The starting design was a 78-residue helical minibinder, modelled against a bacterial DUF4258 domain-containing protein.

Target: MKTSPHFEYSVLKNHTEANHTEWIEAVLRNPVATEVQNDGRIKHWGYIAEVQRYMRVVTLEDRETVLTVFFDRNFGRRARRGTS

Starting design: MSEELRRLYEEAKRLADELERLYRAALETEIALIVKSNLEFALENIANGDGTPEEFREVIREIRDQIAIMRSMLEAVQ

Here is the predicted structure of the unmutated complex.
């Protein structure tokens, strides 16, 4: 993966989960879901077993330049409803 | 959604759109996309009722912080 020039700033202020680059790379390598946005940003979701949470990784259109990451509680709820 | 949360979201969205336009003119679009991604995630949480009132107030504070950062960066360019 690659990070944007400002990603490190966002990590320091808001998103300590970005300190786990191995999780981010795993999500990008094999996402369980993706969503392409109209402006070219791409959402990737993956399950992180170590914390039992879904992670959302947002990249540019290259699928490599990471803008920001979140633990996405709503995706987990949506995924359960969608499979039942 | 409370009236306060809706007003702050609308103001933050307007300001983020304005800052995105300025960064596009200066060819510095990555910060704008980061801010936009953070705002979208916060809106999703609010819209889905995920969290407590205290968590919603925290999201609002974070949006205000991002607006302040964007304004500071634009002032430094001028």
């Amino acid at each position: 993966m690659k990070t944007s020039p400002h990603f490190e700033y966002s990590v320091l202020k808001n998103h300590t989960e970005a300190n786990h680059t191995e999780w981010i790379e795993a999500v990008l390598r094999n996402p369980v879901a993706t969503e392409v946005q109209n402006d070219g940003r791409i959402k990737h979701w993956g399950y992180i077993a170590e914390v039992q949470r879904y992670m959302r990784v947002v990249t540019l259109e290259d699928r490599e330049t990471v803008l920001t990451v979140f633990f996405d509680r709503n995706f987990g709820r949506r995924a359960r409803r969608g499979t039942s | 959604m409370s009236e306060e949360l809706r007003r702050l979201y609308e103001e933050a969205k307007r300001l983020a759109d304005e800052l995105e336009r300025l960064y596009r003119a200066a060819l510095e679009t990555e910060i704008a996309l980061i801010v936009k991604s953070n705002l979208e995630f916060a809106l999703e949480n609010i819209a889905n009722g995920d969290g407590t009132p205290e968590e919603f107030r925290e999201v609002i504070r974070e949006i205000r912080d991002q607006i302040a950062i964007m304004r500071s960066m634009l002032e430094a360019v001028q």

The binder laid its second helix across the target's strands. Its Ile31 and Ile34 rested against target His6, its Phe41 sat among target Arg56, Phe70 and Asp72, and its Glu40, Glu44 and Asp50 paired with positive target side chains. Every structure and binding effect here came from evaluating computer-generated interfaces, and none was measured.

## Positions 36, 50 and 62

The first variant combined lysine 36 to asparagine, aspartate 50 to arginine and glutamate 62 to proline. Predicted binding fell sharply. Lys36 had paired with target Asp39, and Asp50 with target Arg73 and Arg77. The variant had no reliable pose, and lost attraction, new repulsion or a proline-disrupted helix could each have contributed.

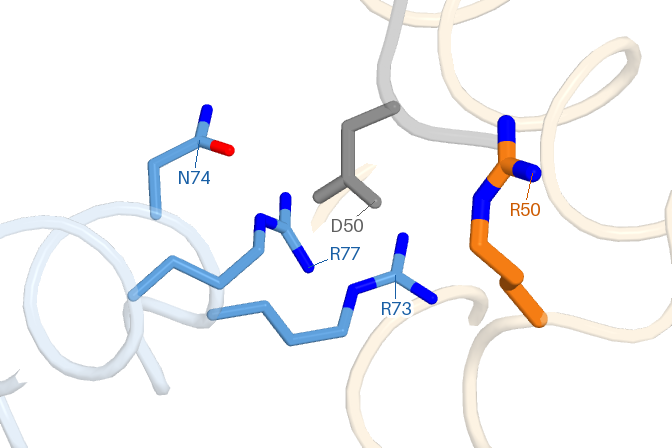
Aspartate 50 to arginine, overlaid on the earlier pose, with the old side chain gray, the new orange, and target Arg73, Asn74 and Arg77 blue. In every panel, a dashed line is a polar contact in that particular model; the discussion ignores those that don't recur across predictions.

## Positions 36, 55 and 62

Next came lysine 36 to methionine, glutamate 55 to arginine and glutamate 62 to arginine. Per the model, binding dropped far below the starting design's, with no dependable placement. Methionine could not keep the salt bridge to target Asp39, and position 55 brought positive charge near target Arg73, though neither effect was isolated.

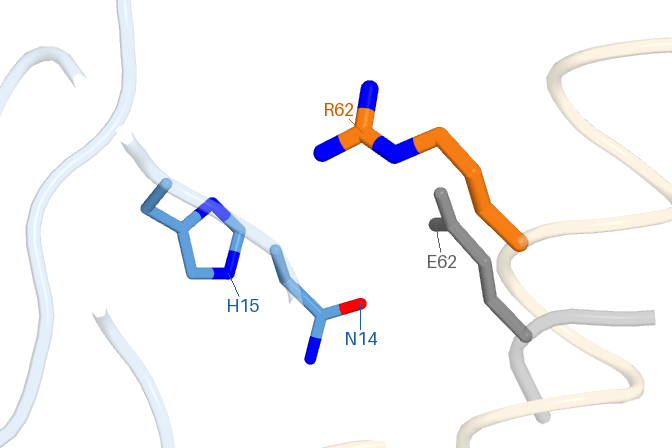
Glutamate 62 to arginine, overlaid near target Asn14 and His15.

## Position 38

Asparagine 38 to alanine greatly weakened the predicted association. The asparagine had hydrogen-bonded to target Thr68 and leaned on Phe70. Alanine cannot make that bond, which may have mattered in this sequence, where the pose became uncertain.

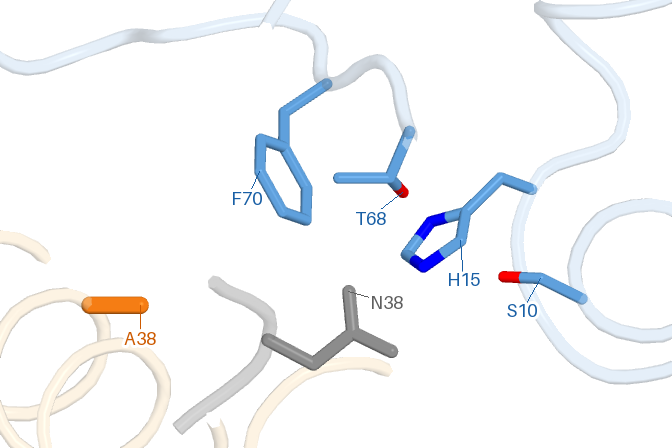
Asparagine 38 to alanine, overlaid near target Thr68 and Phe70.

## Position 66

According to the prediction, the glutamine 66 to histidine variant bound about as well as the starting design. This third-helix position went from no lasting contact to resting against target Tyr9. The added contact brought no evident benefit, and glutamine stayed.

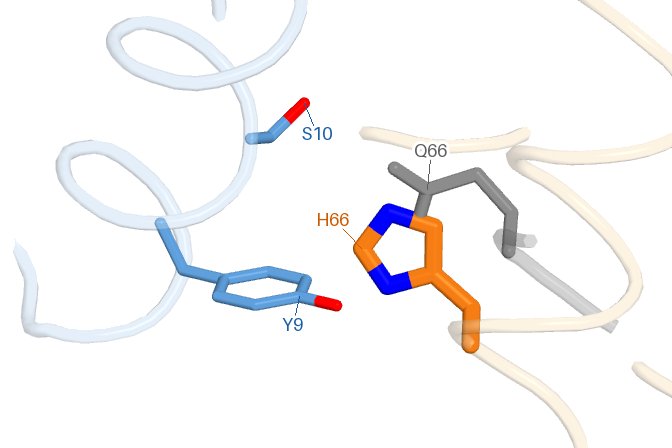
Glutamine 66 to histidine, with the old binder overlaid, near target Tyr9 and Ser10.

## Positions 30, 40 and 44

For glutamate 30 to arginine, glutamate 40 to threonine and glutamate 44 to aspartate, the predicted direction was steeply downward. Glu40 had engaged target Gln37 and Arg41, while Glu44 reached target Lys43 and Arg56. No trustworthy pose emerged. Threonine lacks the charge and aspartate has less reach, so both may have contributed.

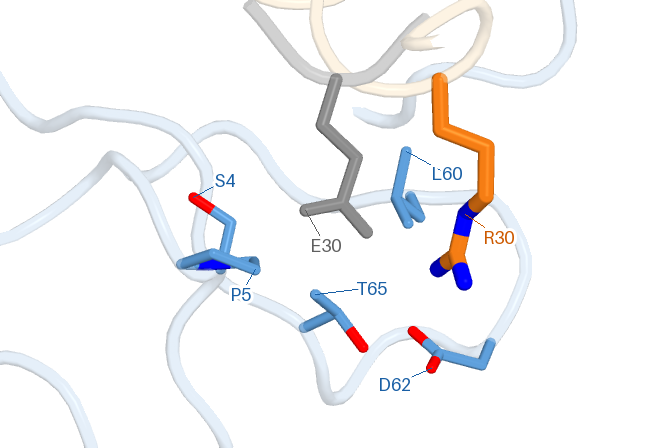
Glutamate 30 to arginine, overlaid near target Ser4, Leu60 and Thr65.

## Position 45

With asparagine 45 to tyrosine, modelled binding moved far down. The asparagine had only grazed target Asn74. A large ring may have crowded that loop, but without a credible pose the contacts could not explain the loss.

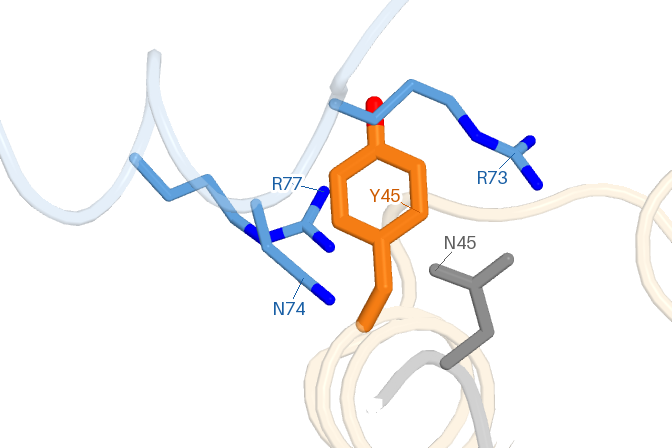
Asparagine 45 to tyrosine, overlaid near target Arg73, Asn74 and Arg77.

## Position 34

Relative to the starting design, isoleucine 34 to glutamate severely weakened predicted binding and left the pose unresolved. Isoleucine had nestled against target His6 and Leu67. Taking a charge out of water to sit against leucine was probably costly.

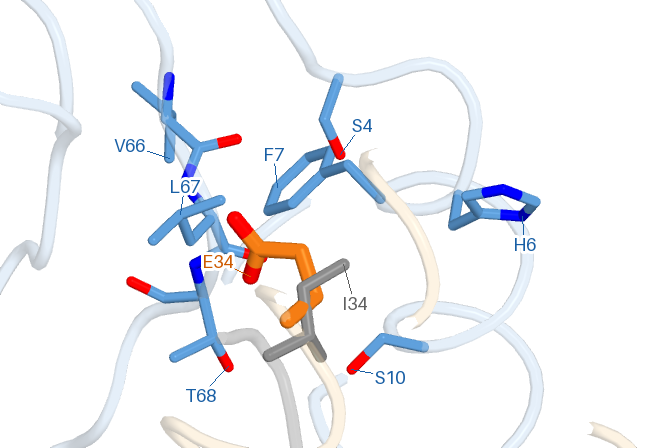
Isoleucine 34 to glutamate, overlaid near target His6, Phe7 and Leu67.

## Position 50

The aspartate 50 to glutamine variant was expected to bind much worse, and could not be placed reliably. A neutral amide cannot form aspartate's salt bridges with target Arg73 and Arg77, so the starting pose may have depended on that charge.

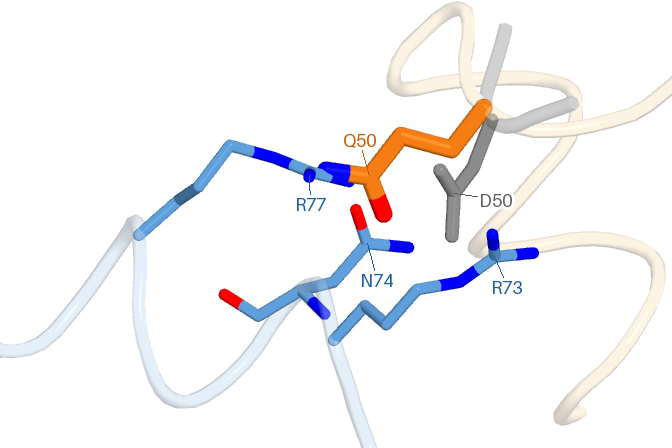
Aspartate 50 to glutamine, overlaid near target Arg73 and Arg77.

## Position 33

Leucine 33 to tryptophan sent predicted binding sharply downward, with no settled pose. Leucine had lain against target Arg41, whose long side chain offers a nonpolar flank. The larger ring system may have fitted that surface poorly.

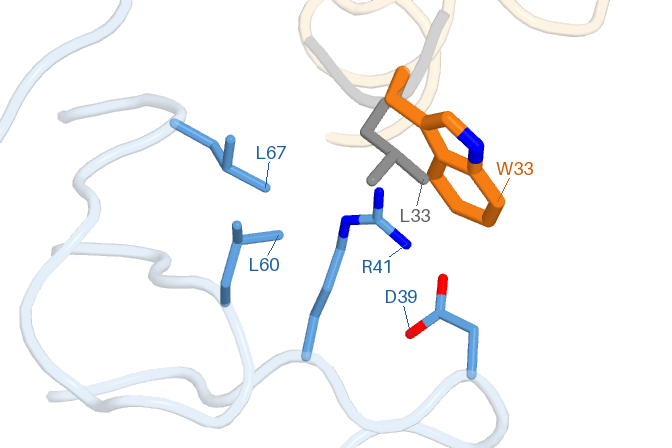
Leucine 33 to tryptophan, near target Arg41, Leu60 and Leu67.

## Position 33 again

Per the model, leucine 33 to aspartate also lowered binding greatly. An acid might seem a natural partner for target Arg41, yet no convincing pose appeared. Leucine's shape and nonpolar surface apparently mattered more than opposite charge.

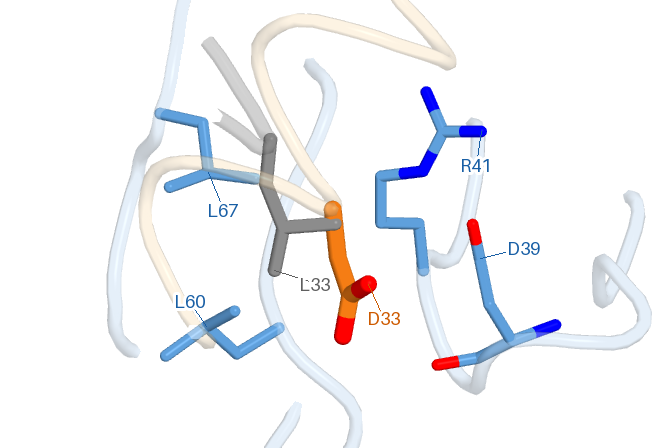
Leucine 33 to aspartate, overlaid near target Asp39 and Arg41.

## Positions 30, 31 and 33

Together, glutamate 30 to tyrosine, isoleucine 31 to histidine and leucine 33 to tyrosine greatly weakened the computed association, leaving its geometry uncertain. Rings replaced the aliphatic side chains touching target His6 and Arg41. That echoed the tryptophan result, without singling out one mutation.

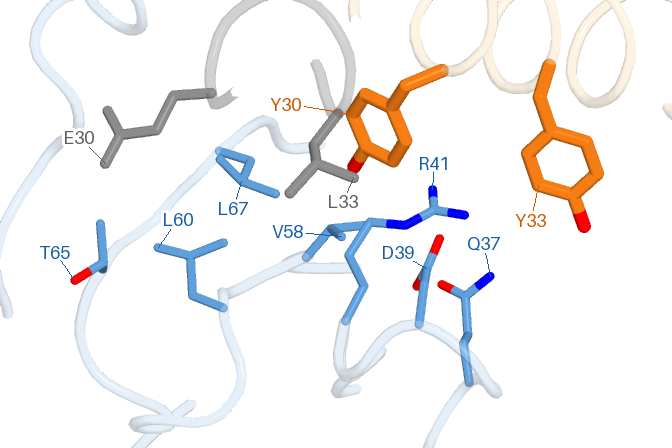
Leucine 33 to tyrosine and glutamate 30 to tyrosine, overlaid near target Arg41, Leu60 and Leu67.

## Position 72

The serine 72 to alanine variant was predicted to bind better, and became the best design so far. Neither side chain held a lasting target contact, and binder Ile34 lost its contact with target His6, so the interface did not explain the gain. Alanine favors helices and may have steadied the third one.

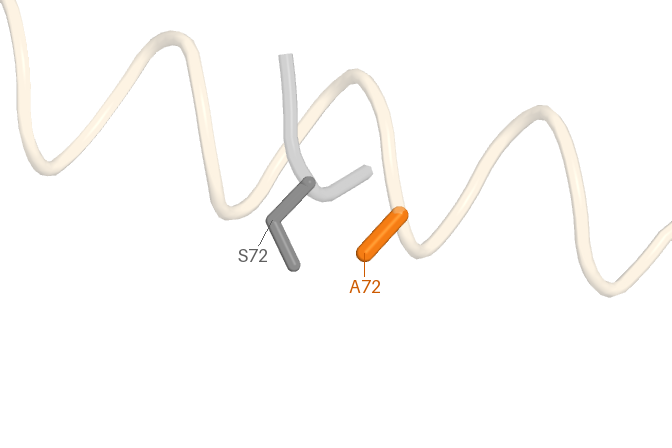
Serine 72 to alanine, with the old binder overlaid and no target residue close enough to draw.

## Positions 36, 59 and 62

On that background came lysine 36 to glutamate, valine 59 to threonine and glutamate 62 to aspartate. The predicted direction was downward. Glu36 paired with target Arg41 but faced the like charge of Asp39, lysine's former partner. The pose shifted, and binder Glu40 traded target Gln37 and Arg41 for Lys43. That rearrangement may have been unfavorable, though Thr59, without steady contact, and Asp62, brushing target Asn14, could share responsibility.

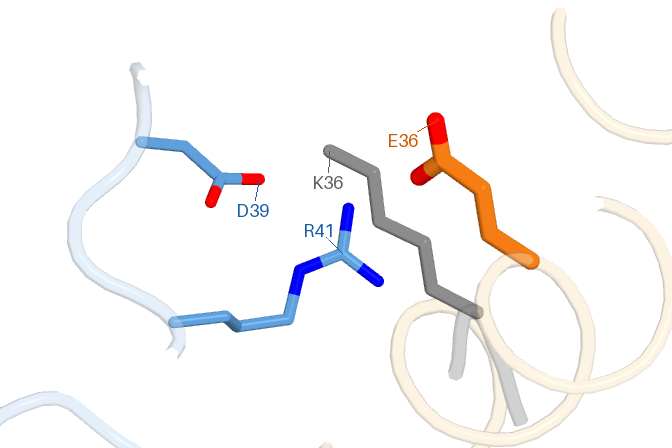
Lysine 36 to glutamate, near target Asp39 and Arg41.

## Positions 38, 49 and 59

With asparagine 38 to alanine, glycine 49 to serine and valine 59 to isoleucine, modelled binding rose far above the best design so far, and all three were kept. Ala38 gave up the hydrogen bond to target Thr68 and only skimmed Phe70. Ser49 made no lasting contact, and Ile59 just brushed target Arg73.

The pose shifted, however. Binder Asn45 now hydrogen-bonded to target Asn74, and binder Glu55 lay against target Arg73 and paired with Arg77, plausibly explaining the gain. Ala38 alone had fared badly in the starting design, so its effect apparently depended on the surrounding sequence.

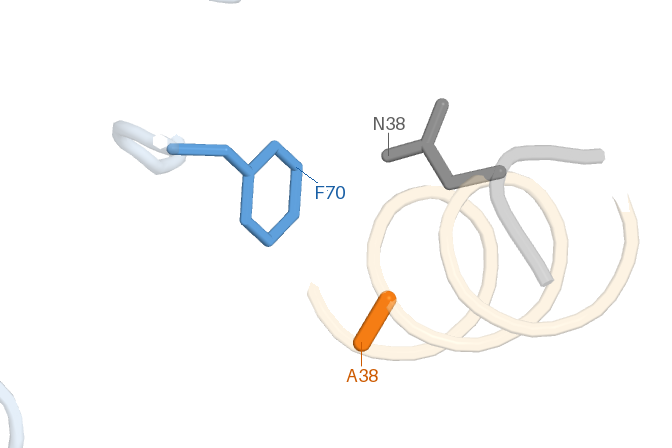
Asparagine 38 to alanine, with the old binder overlaid, near target Phe70.

## Positions 31, 34 and 41

Relative to this new best, isoleucine 31 to glutamine, isoleucine 34 to glutamine and phenylalanine 41 to tyrosine greatly weakened predicted binding. The originals had covered target His6, Leu67 and the Phe70 region, respectively. The variant's pose was unreliable, perhaps because every mutation added polarity to close packing.

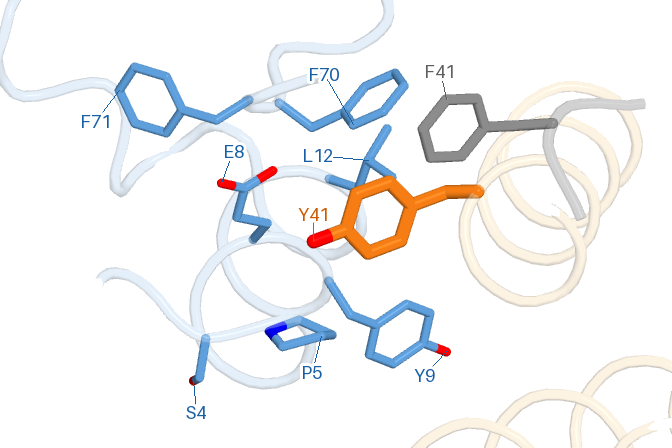
Phenylalanine 41 to tyrosine, near target Tyr9, Leu12, Phe70 and Phe71.

## Positions 41, 45 and 50

The variant with phenylalanine 41 to valine, asparagine 45 to glutamine and aspartate 50 to serine was computed to bind much worse. Valine kept target Phe70 but no longer reached Arg56 or Asp72. Gln45 lay on Phe70 instead of bonding to Asn74, and binder Glu44 lost target Lys43. Position 50 only grazed target Arg77 before and after, making the other two mutations likelier causes.

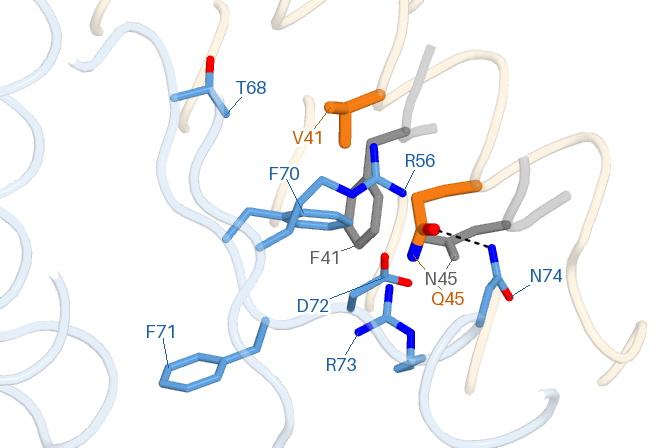
Phenylalanine 41 to valine and asparagine 45 to glutamine, near target Arg56, Phe70 and Asn74.

## Position 77

For valine 77 to tyrosine, predicted binding went steeply down. Valine had tucked against target His6, whereas tyrosine found no steady partner, and binder Ile69 lost target His15. Despite new contacts elsewhere, the bulkier residue seemed to unseat the third helix.

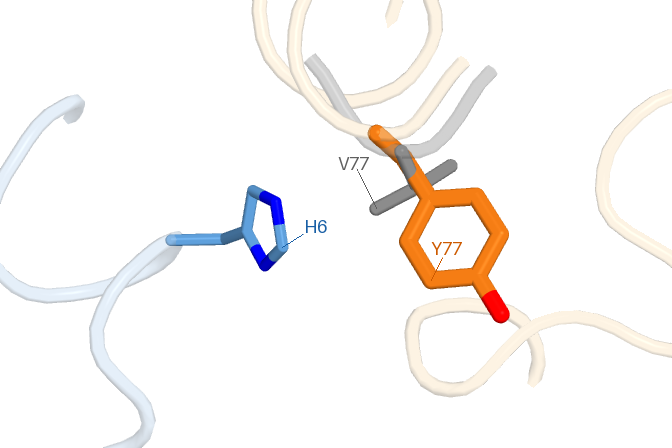
Valine 77 to tyrosine, near target His6.

## Lysine at position 33

Per the model, leucine 33 to lysine moved binding far downward. Lysine still lay against target Arg41, but binder Ser37 switched its hydrogen bond from Arg41 to Thr68, and binder Glu44 lost target Lys43. As with the other replacements, leucine's nonpolar fit seemed hard to reproduce.

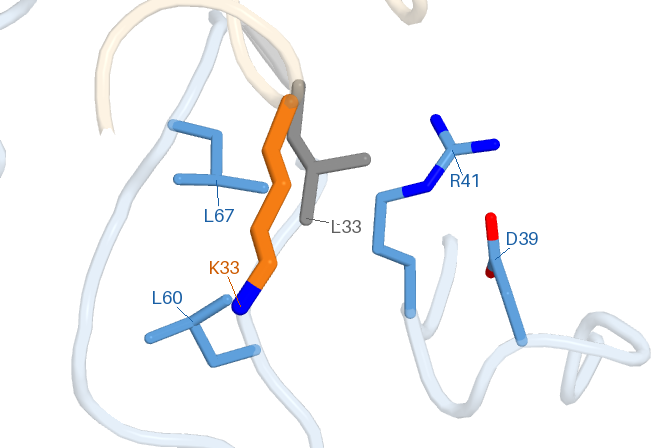
Leucine 33 to lysine, near target Asp39 and Arg41.

## Positions 55, 69 and 76

Glutamate 55 to lysine, isoleucine 69 to leucine and alanine 76 to glutamate greatly weakened the predicted association, leaving no reliable pose. Ile69 had touched target Ser10 and His15, while Ala76 had no steady partner. Reversing Glu55's charge beside target Arg73 and Arg77 was a plausible cause, though not isolated.

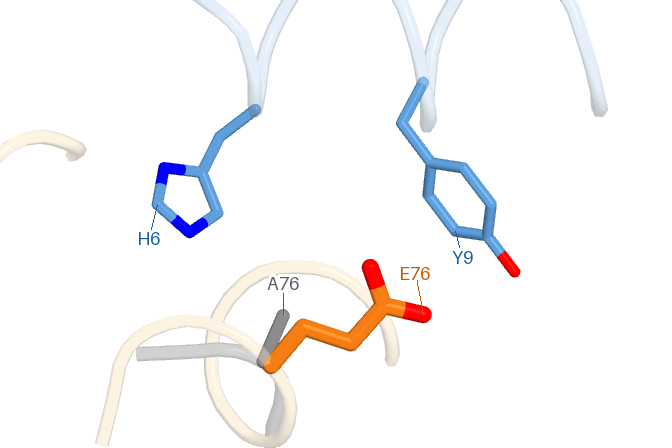
Alanine 76 to glutamate, overlaid near target His6 and Tyr9.

## What the target favored

The best design overall carried asparagine 38 to alanine, glycine 49 to serine, valine 59 to isoleucine and serine 72 to alanine. It was predicted to bind far better than the start, with a confidently modelled interface.

Final design: MSEELRRLYEEAKRLADELERLYRAALETEIALIVKSALEFALENIANSDGTPEEFREIIREIRDQIAIMRAMLEAVQ

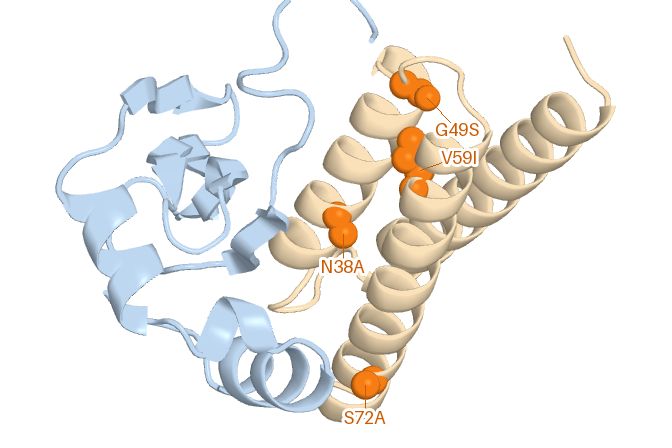
The final complex, with the target pale blue, the binder pale orange and the changed side chains as orange spheres.

The predictions favored aliphatic binder side chains along one side of the site: Ile31 and Val77 on target His6, Leu33 on target Arg41, and Ile34 on target Leu67. Binder Phe41 supplied a broad ring by target Phe70, with a small amide, Asn45, bonding to target Asn74.

Around these, the favored design matched charges. Binder Lys36 met target Asp39, Glu40 met target Arg41, and Glu44 met target Lys43 and Arg56. Binder Glu55, Glu58 and Glu62 faced the target loop carrying Arg73 and Arg77. Much of that evidence came from combined mutations, and the value of Asn38 and Asp50 appeared to depend on the pose.

The predictions argued against charge at binder positions 33 and 34, bulky rings at 33, 45 and 77, and positive residues facing the target's arginine-rich loop.